Antibody variants against a Mucilaginibacter response regulator

The target, a response regulator transcription factor from Mucilaginibacter: MGKHIVLIEDEADILDSTTLLLEHAGFRVSGFKAFTTLEEIVALQPDCFLLDENLPGISGHIMCILFKSKPPTKDIPVVLISANPAIKQMAAIGEADAYVGKPFEIRELIDVLTRVMV

The starting antibody Fv: VH: QVQLQQSGPRLVRPSQTLSLTCAISGDSSSTDSAFWSWIRQSPSRGLEWLGRTILQLPGADDYAVSVKSRITVNPDTSRNQFTLQLNSVTPEDTALYYCARILLQDEEIIIYFAYWGQGTLVTVSS VL: QSALTQPASVSGSPGQSITISCTGTSSDIGEYDFVSWYQQHPDKAPKVLLYEVSKRPSGVSSRFSGSKSGNTASLTISGLQAEDQADYHCSSKASGGQQVFGGGTKLTVL

A model of the two together, with the target as the first chain:
């Protein structure tokens, strides 16, 4: 059974293209343009979160803090994506499992996702 | 500019709960999110971070390992304040307590305690 | 016991330069640039002097400078003045969402 990625990315072109490429690589992807309720996300039974840092209303690393503080999601890996050169520091603040800089090659993203979900 | 005003001094008996409030005032439009922290200071332990909350995300709290079993930091967005509760206190909890704010900025991650309350001396004794 | 090690005291004469060390581990000082420094006068709350190892907030004198080598951060005060007599604290982010402080350094200006 393929691993399930919850992807949150507000740019539709990036959301659509990343979803397609990850599904071609064998992942199941549930894509969102913004954070939805924790209850809805938990019901999807994700194996990993893939979060853009720049999201409407809340930054990705702050959302990572939320996920790591709640029992249903605290053990689910989180990967942050950002074009910001401070992404390493953002990931450290959020206690994210990994980060990927924009722009990224899809192979780089797949390698990171595979590594954190082992 | 953000200003932090703490409640006054407290005398607390051993085994009781220490309770402090930090009221936030000033221009909050310059920040979308921030870590609101409690820090204490004693001659034997120096400055000691106790925990933090994020006002916009209740339940996304984090606490120092040394006090994690006894501490709660509660946001109160309706009053623009946050509180510290430390249960089952002993004389080792006697300290000067500060509330403080970590500033997080747009393109630069700035992690330092930019704003501090005035301090509240809490004595735990019989 | 503090997670970061500072000397308990340092002293210097007006006009001299002094350096205060702050030693930790790779996970709190070595790998990331989260070190900040605070000055605390008696009966006052701490005031930030430096963040991200060496950056100064607006209004902090250029006499205060910072550096890092390996797992040791340093605060240097040049042109020492009488009002620099205070306690100095270092701080950093540690693993597991923790914030840690040094034990503090009392600076005496002779």
């Amino acid at each position: 059974m393929g691993k399930h990625i919850v992807l949150i990315e507000d740019e539709a072109d990036i959301l659509d293209s990343t979803t397609l490429l990850l599904e071609h690589a064998g992942f199941r992807v549930s894509g969102f343009k913004a954070f939805t309720t924790l209850e809805e996300i938990v019901a999807l039974q994700p194996d990993c979160f893939l979060l853009d840092e720049n999201l409407p209303g809340i930054s990705g690393h702050i959302m990572c803090i939320l996920f790591k503080s709640k029992p249903p999601t605290k053990d689910i890996p989180v990967v942050l994506i950002s074009a910001n050169p401070a992404i390493k520091q953002m990931a450290a603040i959020g206690e994210a499992d990994a980060y990927v800089g924009k722009p990224f090659e899809i192979r780089e993203l797949i390698d990171v996702l595979t590594r954190v979900m082992v | 500019q953000v200003q932090l005003q703490q409640s006054g001094p407290r005398l607390v008996r051993p085994s009781q709960t220490l309770s402090l409030t930090c009221a936030i005032s000033g221009d909050s439009s310059s920040t979308d999110s921030a870590f609101w922290s409690w820090i204490r200071q004693s001659p034997s332990r120096g400055l000691e971070w106790l925990g933090r909350t994020i006002l916009q995300l209740p339940g996304a709290d984090d606490y120092a390992v040394s006090v994690k079993s006894r501490i709660t930091v509660n946001p109160d967005t309706s009053r623009n304040q946050f509180t510290l509760q430390l249960n089952s206190v002993t004389p080792e909890d006697t300290a000067l307590y500060y509330c403080a704010r970590i500033l997080l900025q747009d393109e630069e991650i700035i992690i330092y305690f930019a704003y501090w309350g005035q301090g509240t001396l809490v004595t735990v004794s019989s | 016991q503090s997670a970061l090690t500072q000397p308990a005291s340092v002293s210097g004469s007006p006009g001299q330069s002094i350096t205060i060390s702050c030693t930790g581990t790779s996970s709190d000082i070595g790998e990331y640039d989260f070190v900040s420094w605070y000055q605390q006068h008696p009966d006052k709350a701490p005031k930030v002097l430096l963040y991200e190892v060496s950056k100064r907030p607006s209004g902090v004198s250029s006499r205060f400078s910072g550096s890092k080598s390996g797992n040791t951060a340093s605060l240097t005060i040049s042109g020492l003045q009488a009002e620099d007599q205070a306690d100095y604290h270092c701080s950093s982010k540690a693993s597991g969402g923790q914030q840690v402080f040094g034990g503090g350094t009392k600076l005496t200006v002779l």

The site is mostly helical. Heavy-chain CDR-H2 lies against I62, I65 and L66, while CDR-H3 and the light chain gather around Q89, A92 and I93, flanked by charged K88 and E95. Antibody residues carry H: or L: for the heavy or light chain, unprefixed residues belong to the target, and numbering is sequential along each chain. All structures and outcomes here are model predictions, untested by experiment. Each variant is compared with the parent sequence, the best design up to that point.

Q: Is H:S33Y predicted to improve on the parent sequence?

A: Yes, and it is carried forward. The CDR-H1 serine only grazes I62, whereas tyrosine packs against I58 and I62, probably covering this hydrophobic patch better. H:L57 gives up those two contacts, H:L104 gains I62, and a backbone hydrogen bond from H:P58 to K70 replaces one from H:G59 to S69.

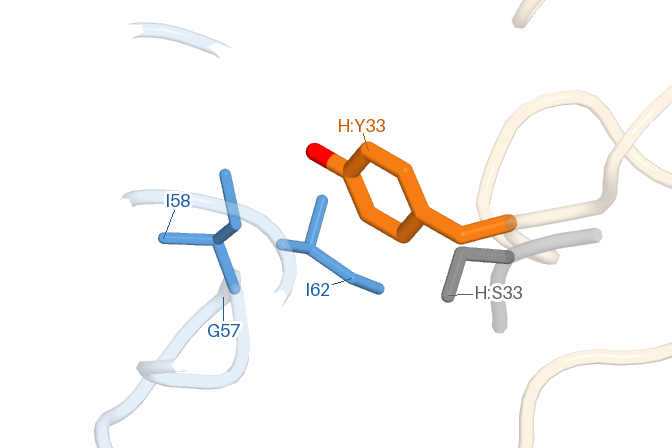
H:S33Y is shown with the old side chain gray, the new one orange, and target G57, I58 and I62 blue. Throughout, dashed lines are the polar contacts of just the one model drawn; the text counts only contacts that most of the models share.

Q: Which way does predicted binding move with H:G59Y + H:I109L + L:E31A?

A: Sharply downward. In the parent, H:I109 rests on Q89, M90 and I93, H:G59 skims S69 and K70, and L:E31 skims K88. The variant cannot be placed reliably on the target, and no single mutation can be blamed.

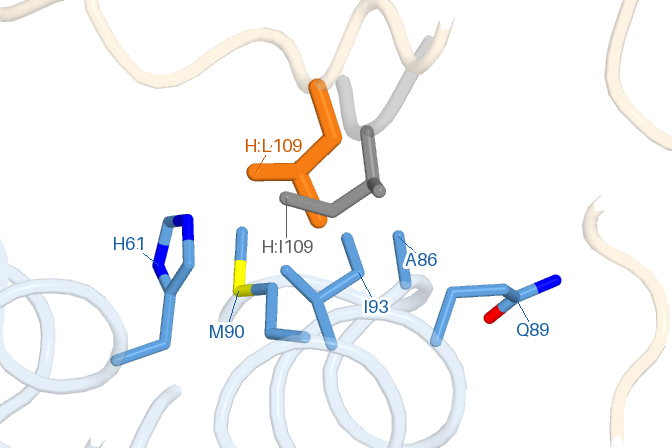
H:I109L is shown with H61, A86, Q89, M90 and I93.

Q: Is L:F34S expected to be harmful or helpful?

A: Very harmful. The CDR-L1 phenylalanine lies against Q89, A92 and I93, and with serine no dependable complex emerges. A small polar group probably cannot cover this largely nonpolar surface.

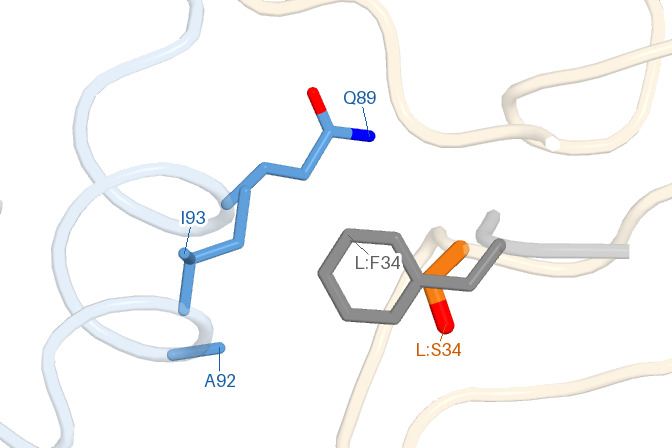
L:F34S is shown with Q89, A92 and I93.

Q: Is H:E107W a predicted improvement?

A: No, a step backward. The CDR-H3 glutamate has a backbone hydrogen bond to N84, which tryptophan merely brushes. The bulky ring may shift the loop out of bonding position.

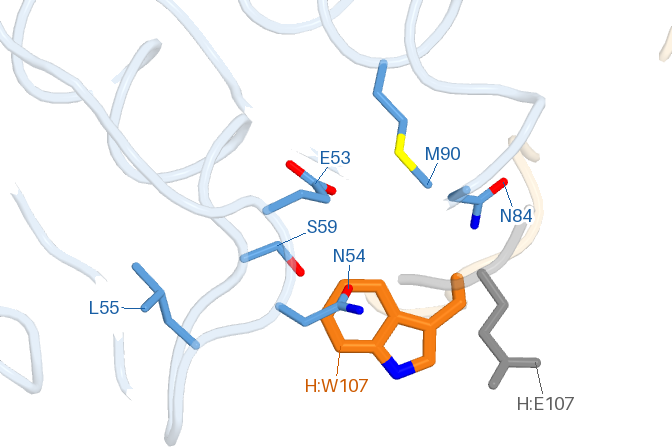
H:E107W is shown with N54, S59, N84 and M90.

Q: Which way does modelled binding move with H:R52S?

A: Downward. The CDR-H2 arginine hardly reaches I65, yet serine, which makes no lasting contact, also costs H:L104 its packing against I62. The long side chain may support neighbouring loops.

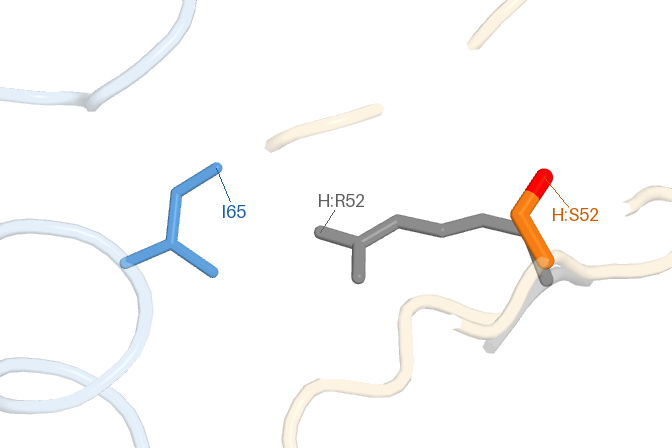
H:R52S is shown with I65.

Q: Is H:I109P predicted to harm or help?

A: It helps, and joins the parent sequence. Proline keeps Q89 and M90 while trading I93 for A86, and L:G96 gains a backbone hydrogen bond to E95. The rigid ring may hold CDR-H3 in a shape that suits this surface.

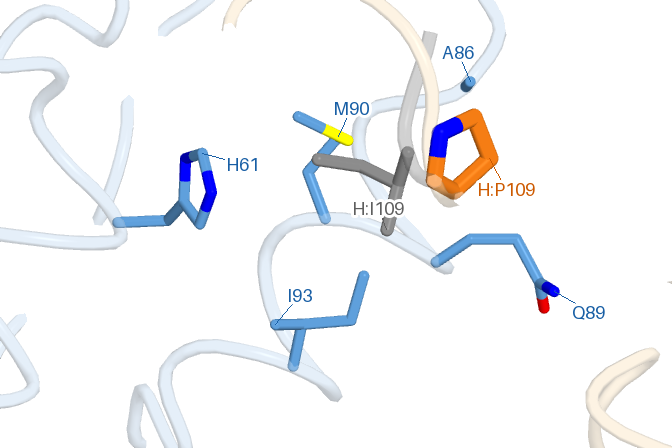
H:I109P is shown with A86, Q89, M90 and I93.

Q: Is L:E31R expected to improve on the parent sequence?

A: No, it does worse. In this parent, the CDR-L1 glutamate packs against K88 and forms a salt bridge with it. Arginine finds no stable partner, plausibly because the lysine repels it. Some packing is gained elsewhere, but the backbone hydrogen bonds to K70 and N84 disappear.

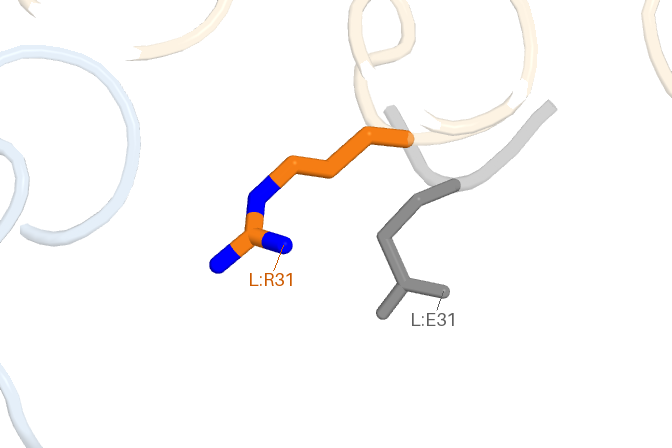
L:E31R is shown with the old binder laid onto the new pose.

Q: Where does predicted binding go with H:D106E + H:E108D + L:F34Y?

A: Steeply downward. H:E106 lacks the aspartate's hydrogen bond to S59, and H:D108 loses a faint contact with M90. L:Y34 keeps Q89 but leaves A92 and I93, and the L:E31 salt bridge to K88 breaks. The added hydroxyl may suit the nonpolar patch poorly, though the three effects cannot be separated.

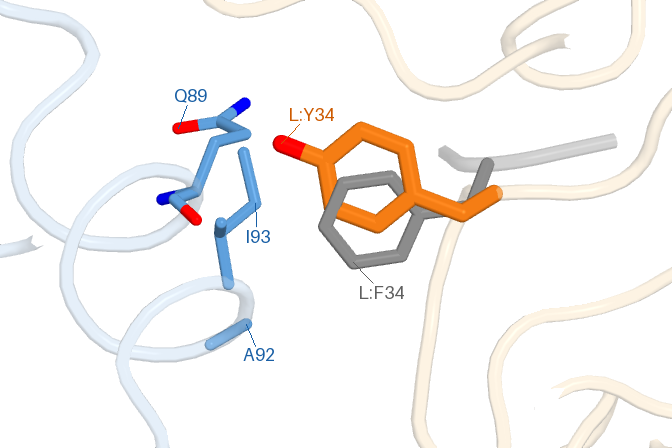
L:F34Y is shown with Q89, A92 and I93.

Q: Is H:D106N harmful or helpful in the model?

A: Harmful, apparently. Asparagine keeps the hydrogen bond to S59, adds another to its backbone and packs against it. H:E107 also gains contacts, while H:I54 loses I65. With so much gained, the contacts do not readily explain the decline.

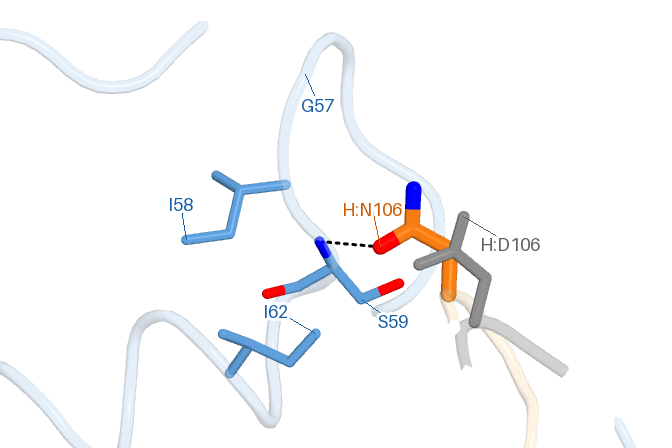
H:D106N is shown with G57, I58, S59 and I62.

Q: Is L:G96N predicted to beat the parent sequence?

A: No, it falls behind. The CDR-L3 glycine's backbone hydrogen bond to E95 is lost, and asparagine holds no contact in its place. Negative H:D62 ends up near the like-charged E95, and the L:E31 salt bridge breaks. Glycine may permit a backbone shape that fits best here.

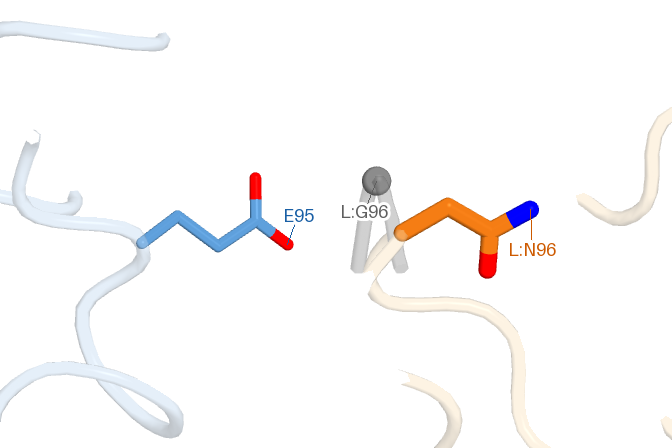
L:G96N is shown with E95.

Q: Which direction does computed binding take with H:E108W?

A: Downward. Glutamate only brushes M90, whereas tryptophan packs against P85 and A86. Although I93 gains packing, H:P109 loses A86, H:D106 loses its bond to S59 and H:L57 leaves L66. The large ring seems to make room at the expense of existing contacts.

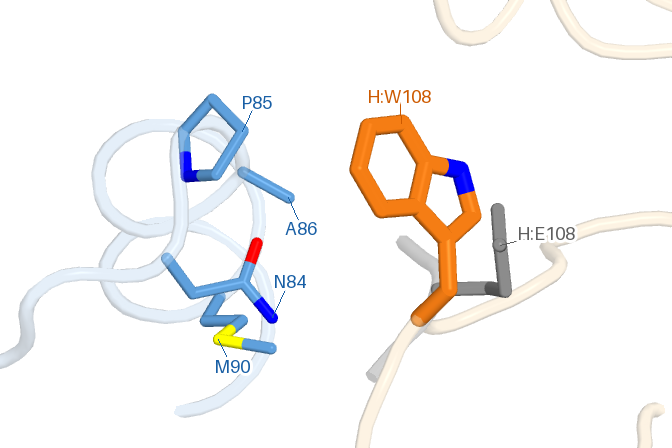
H:E108W is shown with N84, P85, A86 and M90.

Q: Is H:L57R expected to harm or help?

A: It harms severely. The CDR-H2 leucine sits against L66, and the arginine variant has no trustworthy docked arrangement. A charge is probably costly on this hydrophobic helix face.

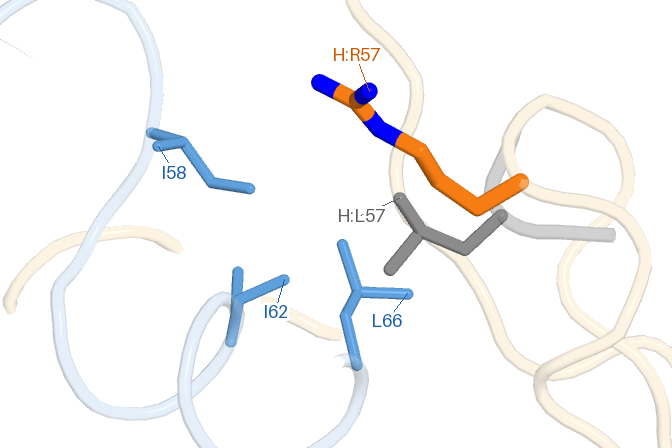
H:L57R is shown with I58, I62 and L66.

Q: Is H:G59Y alone a predicted improvement?

A: No, a step backward. Glycine and tyrosine both just skim S69 and K70, so the contacts offer no explanation. CDR-H2 may benefit from glycine's backbone freedom.

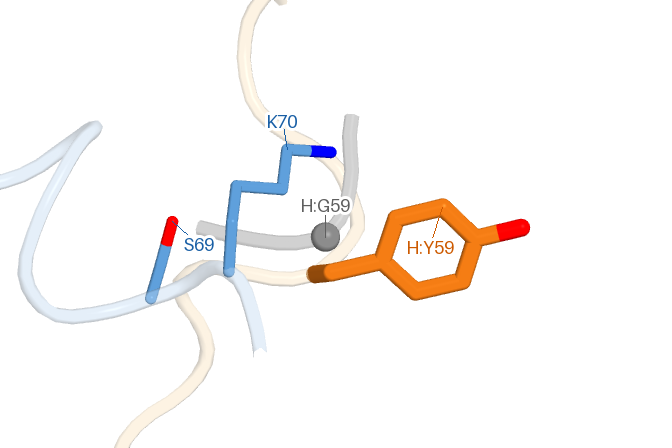
H:G59Y is shown with S69 and K70.

Q: Which way does predicted binding move with H:I111F + L:E31Q + L:F34L?

A: Upward, and all three mutations enter the parent sequence. H:F111 packs against I93 as isoleucine does, L:Q31 gives up the K88 salt bridge, and L:L34 retains only A92. L:K93 gains packing against E95, while H:D106 loses its bond to S59 and L:Y32 leaves K88 and Q89. A larger H:F111 and smaller L:L34 may fit together better, but the contacts are mostly losses and no one mutation can be credited.

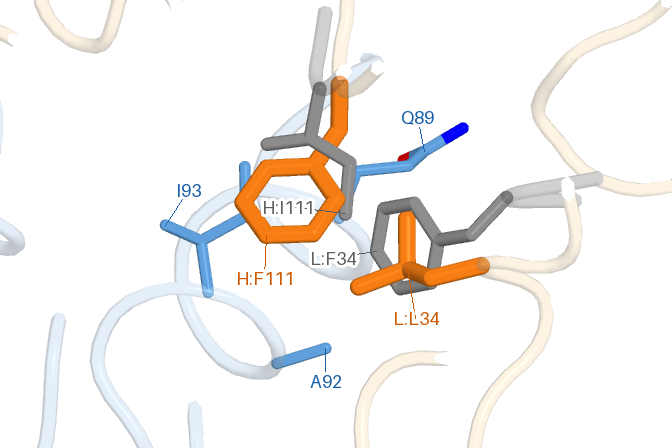
L:F34L and H:I111F are shown with Q89, A92 and I93.

Q: Is H:Q105I predicted to be harmful or helpful?

A: Harmful. The CDR-H3 glutamine packs against I62, while isoleucine only grazes H61. Branching close to the backbone may fit this loop poorly.

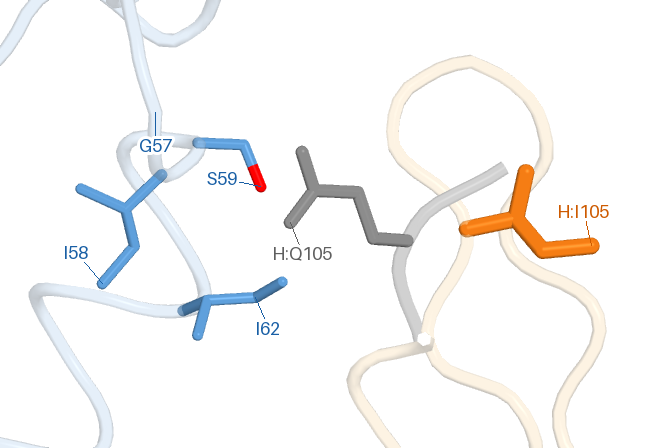
H:Q105I is shown with G57, I58, S59 and I62.

Q: Is H:Q105A expected to improve on the parent sequence?

A: No, it is roughly equal, and glutamine stays. Alanine makes no lasting contact, so this position's packing against I62 appears dispensable. That suggests isoleucine's penalty comes from its shape.

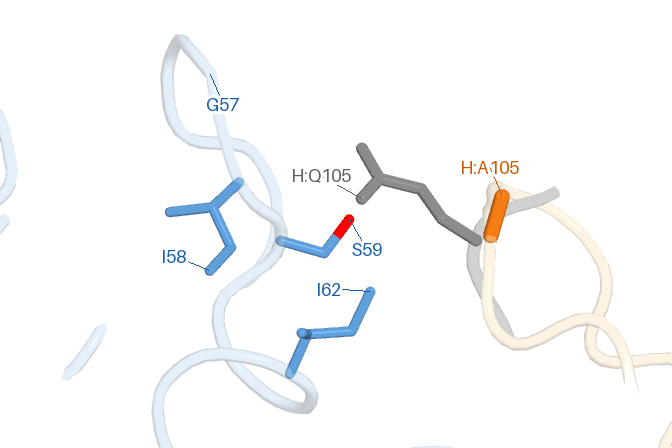
H:Q105A is shown with G57, I58, S59 and I62.

Q: Where does modelled binding go with H:Q105I + L:K93D + L:S95R?

A: Far downward. In the parent, L:K93 packs against A92, I93 and E95 and forms a salt bridge with E95. The variant docks differently: L:D93 meets G57, H:I105 leaves I62, and L:R95 exchanges serine's faint E95 contact for salt bridges with D10 and E11. Reversing the charge beside E95 is a plausible cause, but it is not isolated, and H:Q105I is unfavorable by itself.

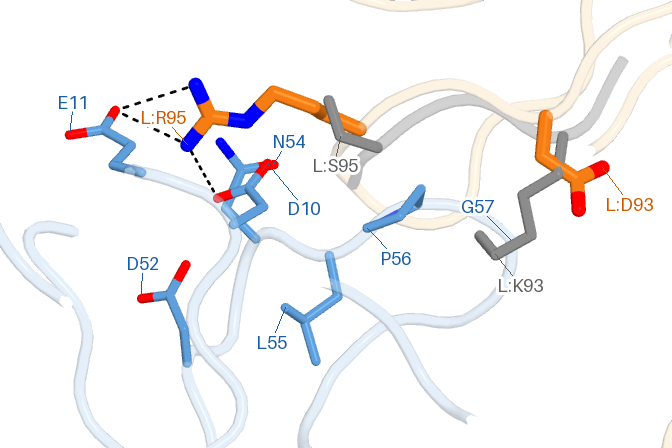
L:S95R and L:K93D are shown with D10, E11, N54 and G57, the old binder laid onto the new pose.

The best design carries H:S33Y + H:I109P + H:I111F + L:E31Q + L:F34L and is predicted to be far better than the start.

Its sequence: VH: QVQLQQSGPRLVRPSQTLSLTCAISGDSSSTDYAFWSWIRQSPSRGLEWLGRTILQLPGADDYAVSVKSRITVNPDTSRNQFTLQLNSVTPEDTALYYCARILLQDEEPIFYFAYWGQGTLVTVSS VL: QSALTQPASVSGSPGQSITISCTGTSSDIGQYDLVSWYQQHPDKAPKVLLYEVSKRPSGVSSRFSGSKSGNTASLTISGLQAEDQADYHCSSKASGGQQVFGGGTKLTVL

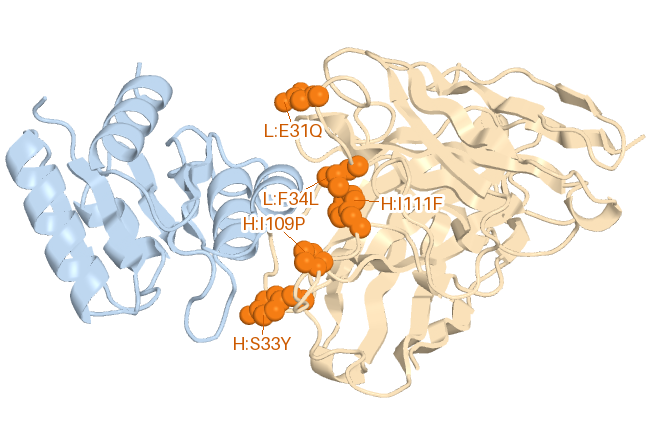
The whole final complex is shown with the target pale blue, the binder pale orange, and side chains that differ from the start as orange spheres.

The predictions favor a binder that covers two hydrophobic patches. Around I58, I62 and I65, they favor aromatic H:Y33 alongside nonpolar H:F35, H:I54 and H:L104. Across A86, M90, A92 and I93, they favor compact, rigid H:P109 with L:Y32 and the hydrophobic pair H:F111 and L:L34, though that pair is judged only together with L:E31Q. At the polar rim, positive L:K93 and the backbones of L:G96 and L:G97 engage E95, negative L:D33 pairs with K88, and backbone hydrogen bonds link H:P58 to K70 and H:L104 to H61.

The predictions disfavor arginine at H:57 or L:31, serine at L:34 or H:52, tryptophan at H:107 or H:108, isoleucine at H:105 and asparagine at H:106. They prefer glycine to the larger residues tried at H:59 and L:96. Overall, they appear to reward side chains that suit the loop's shape and the local chemistry more than those that simply add contacts.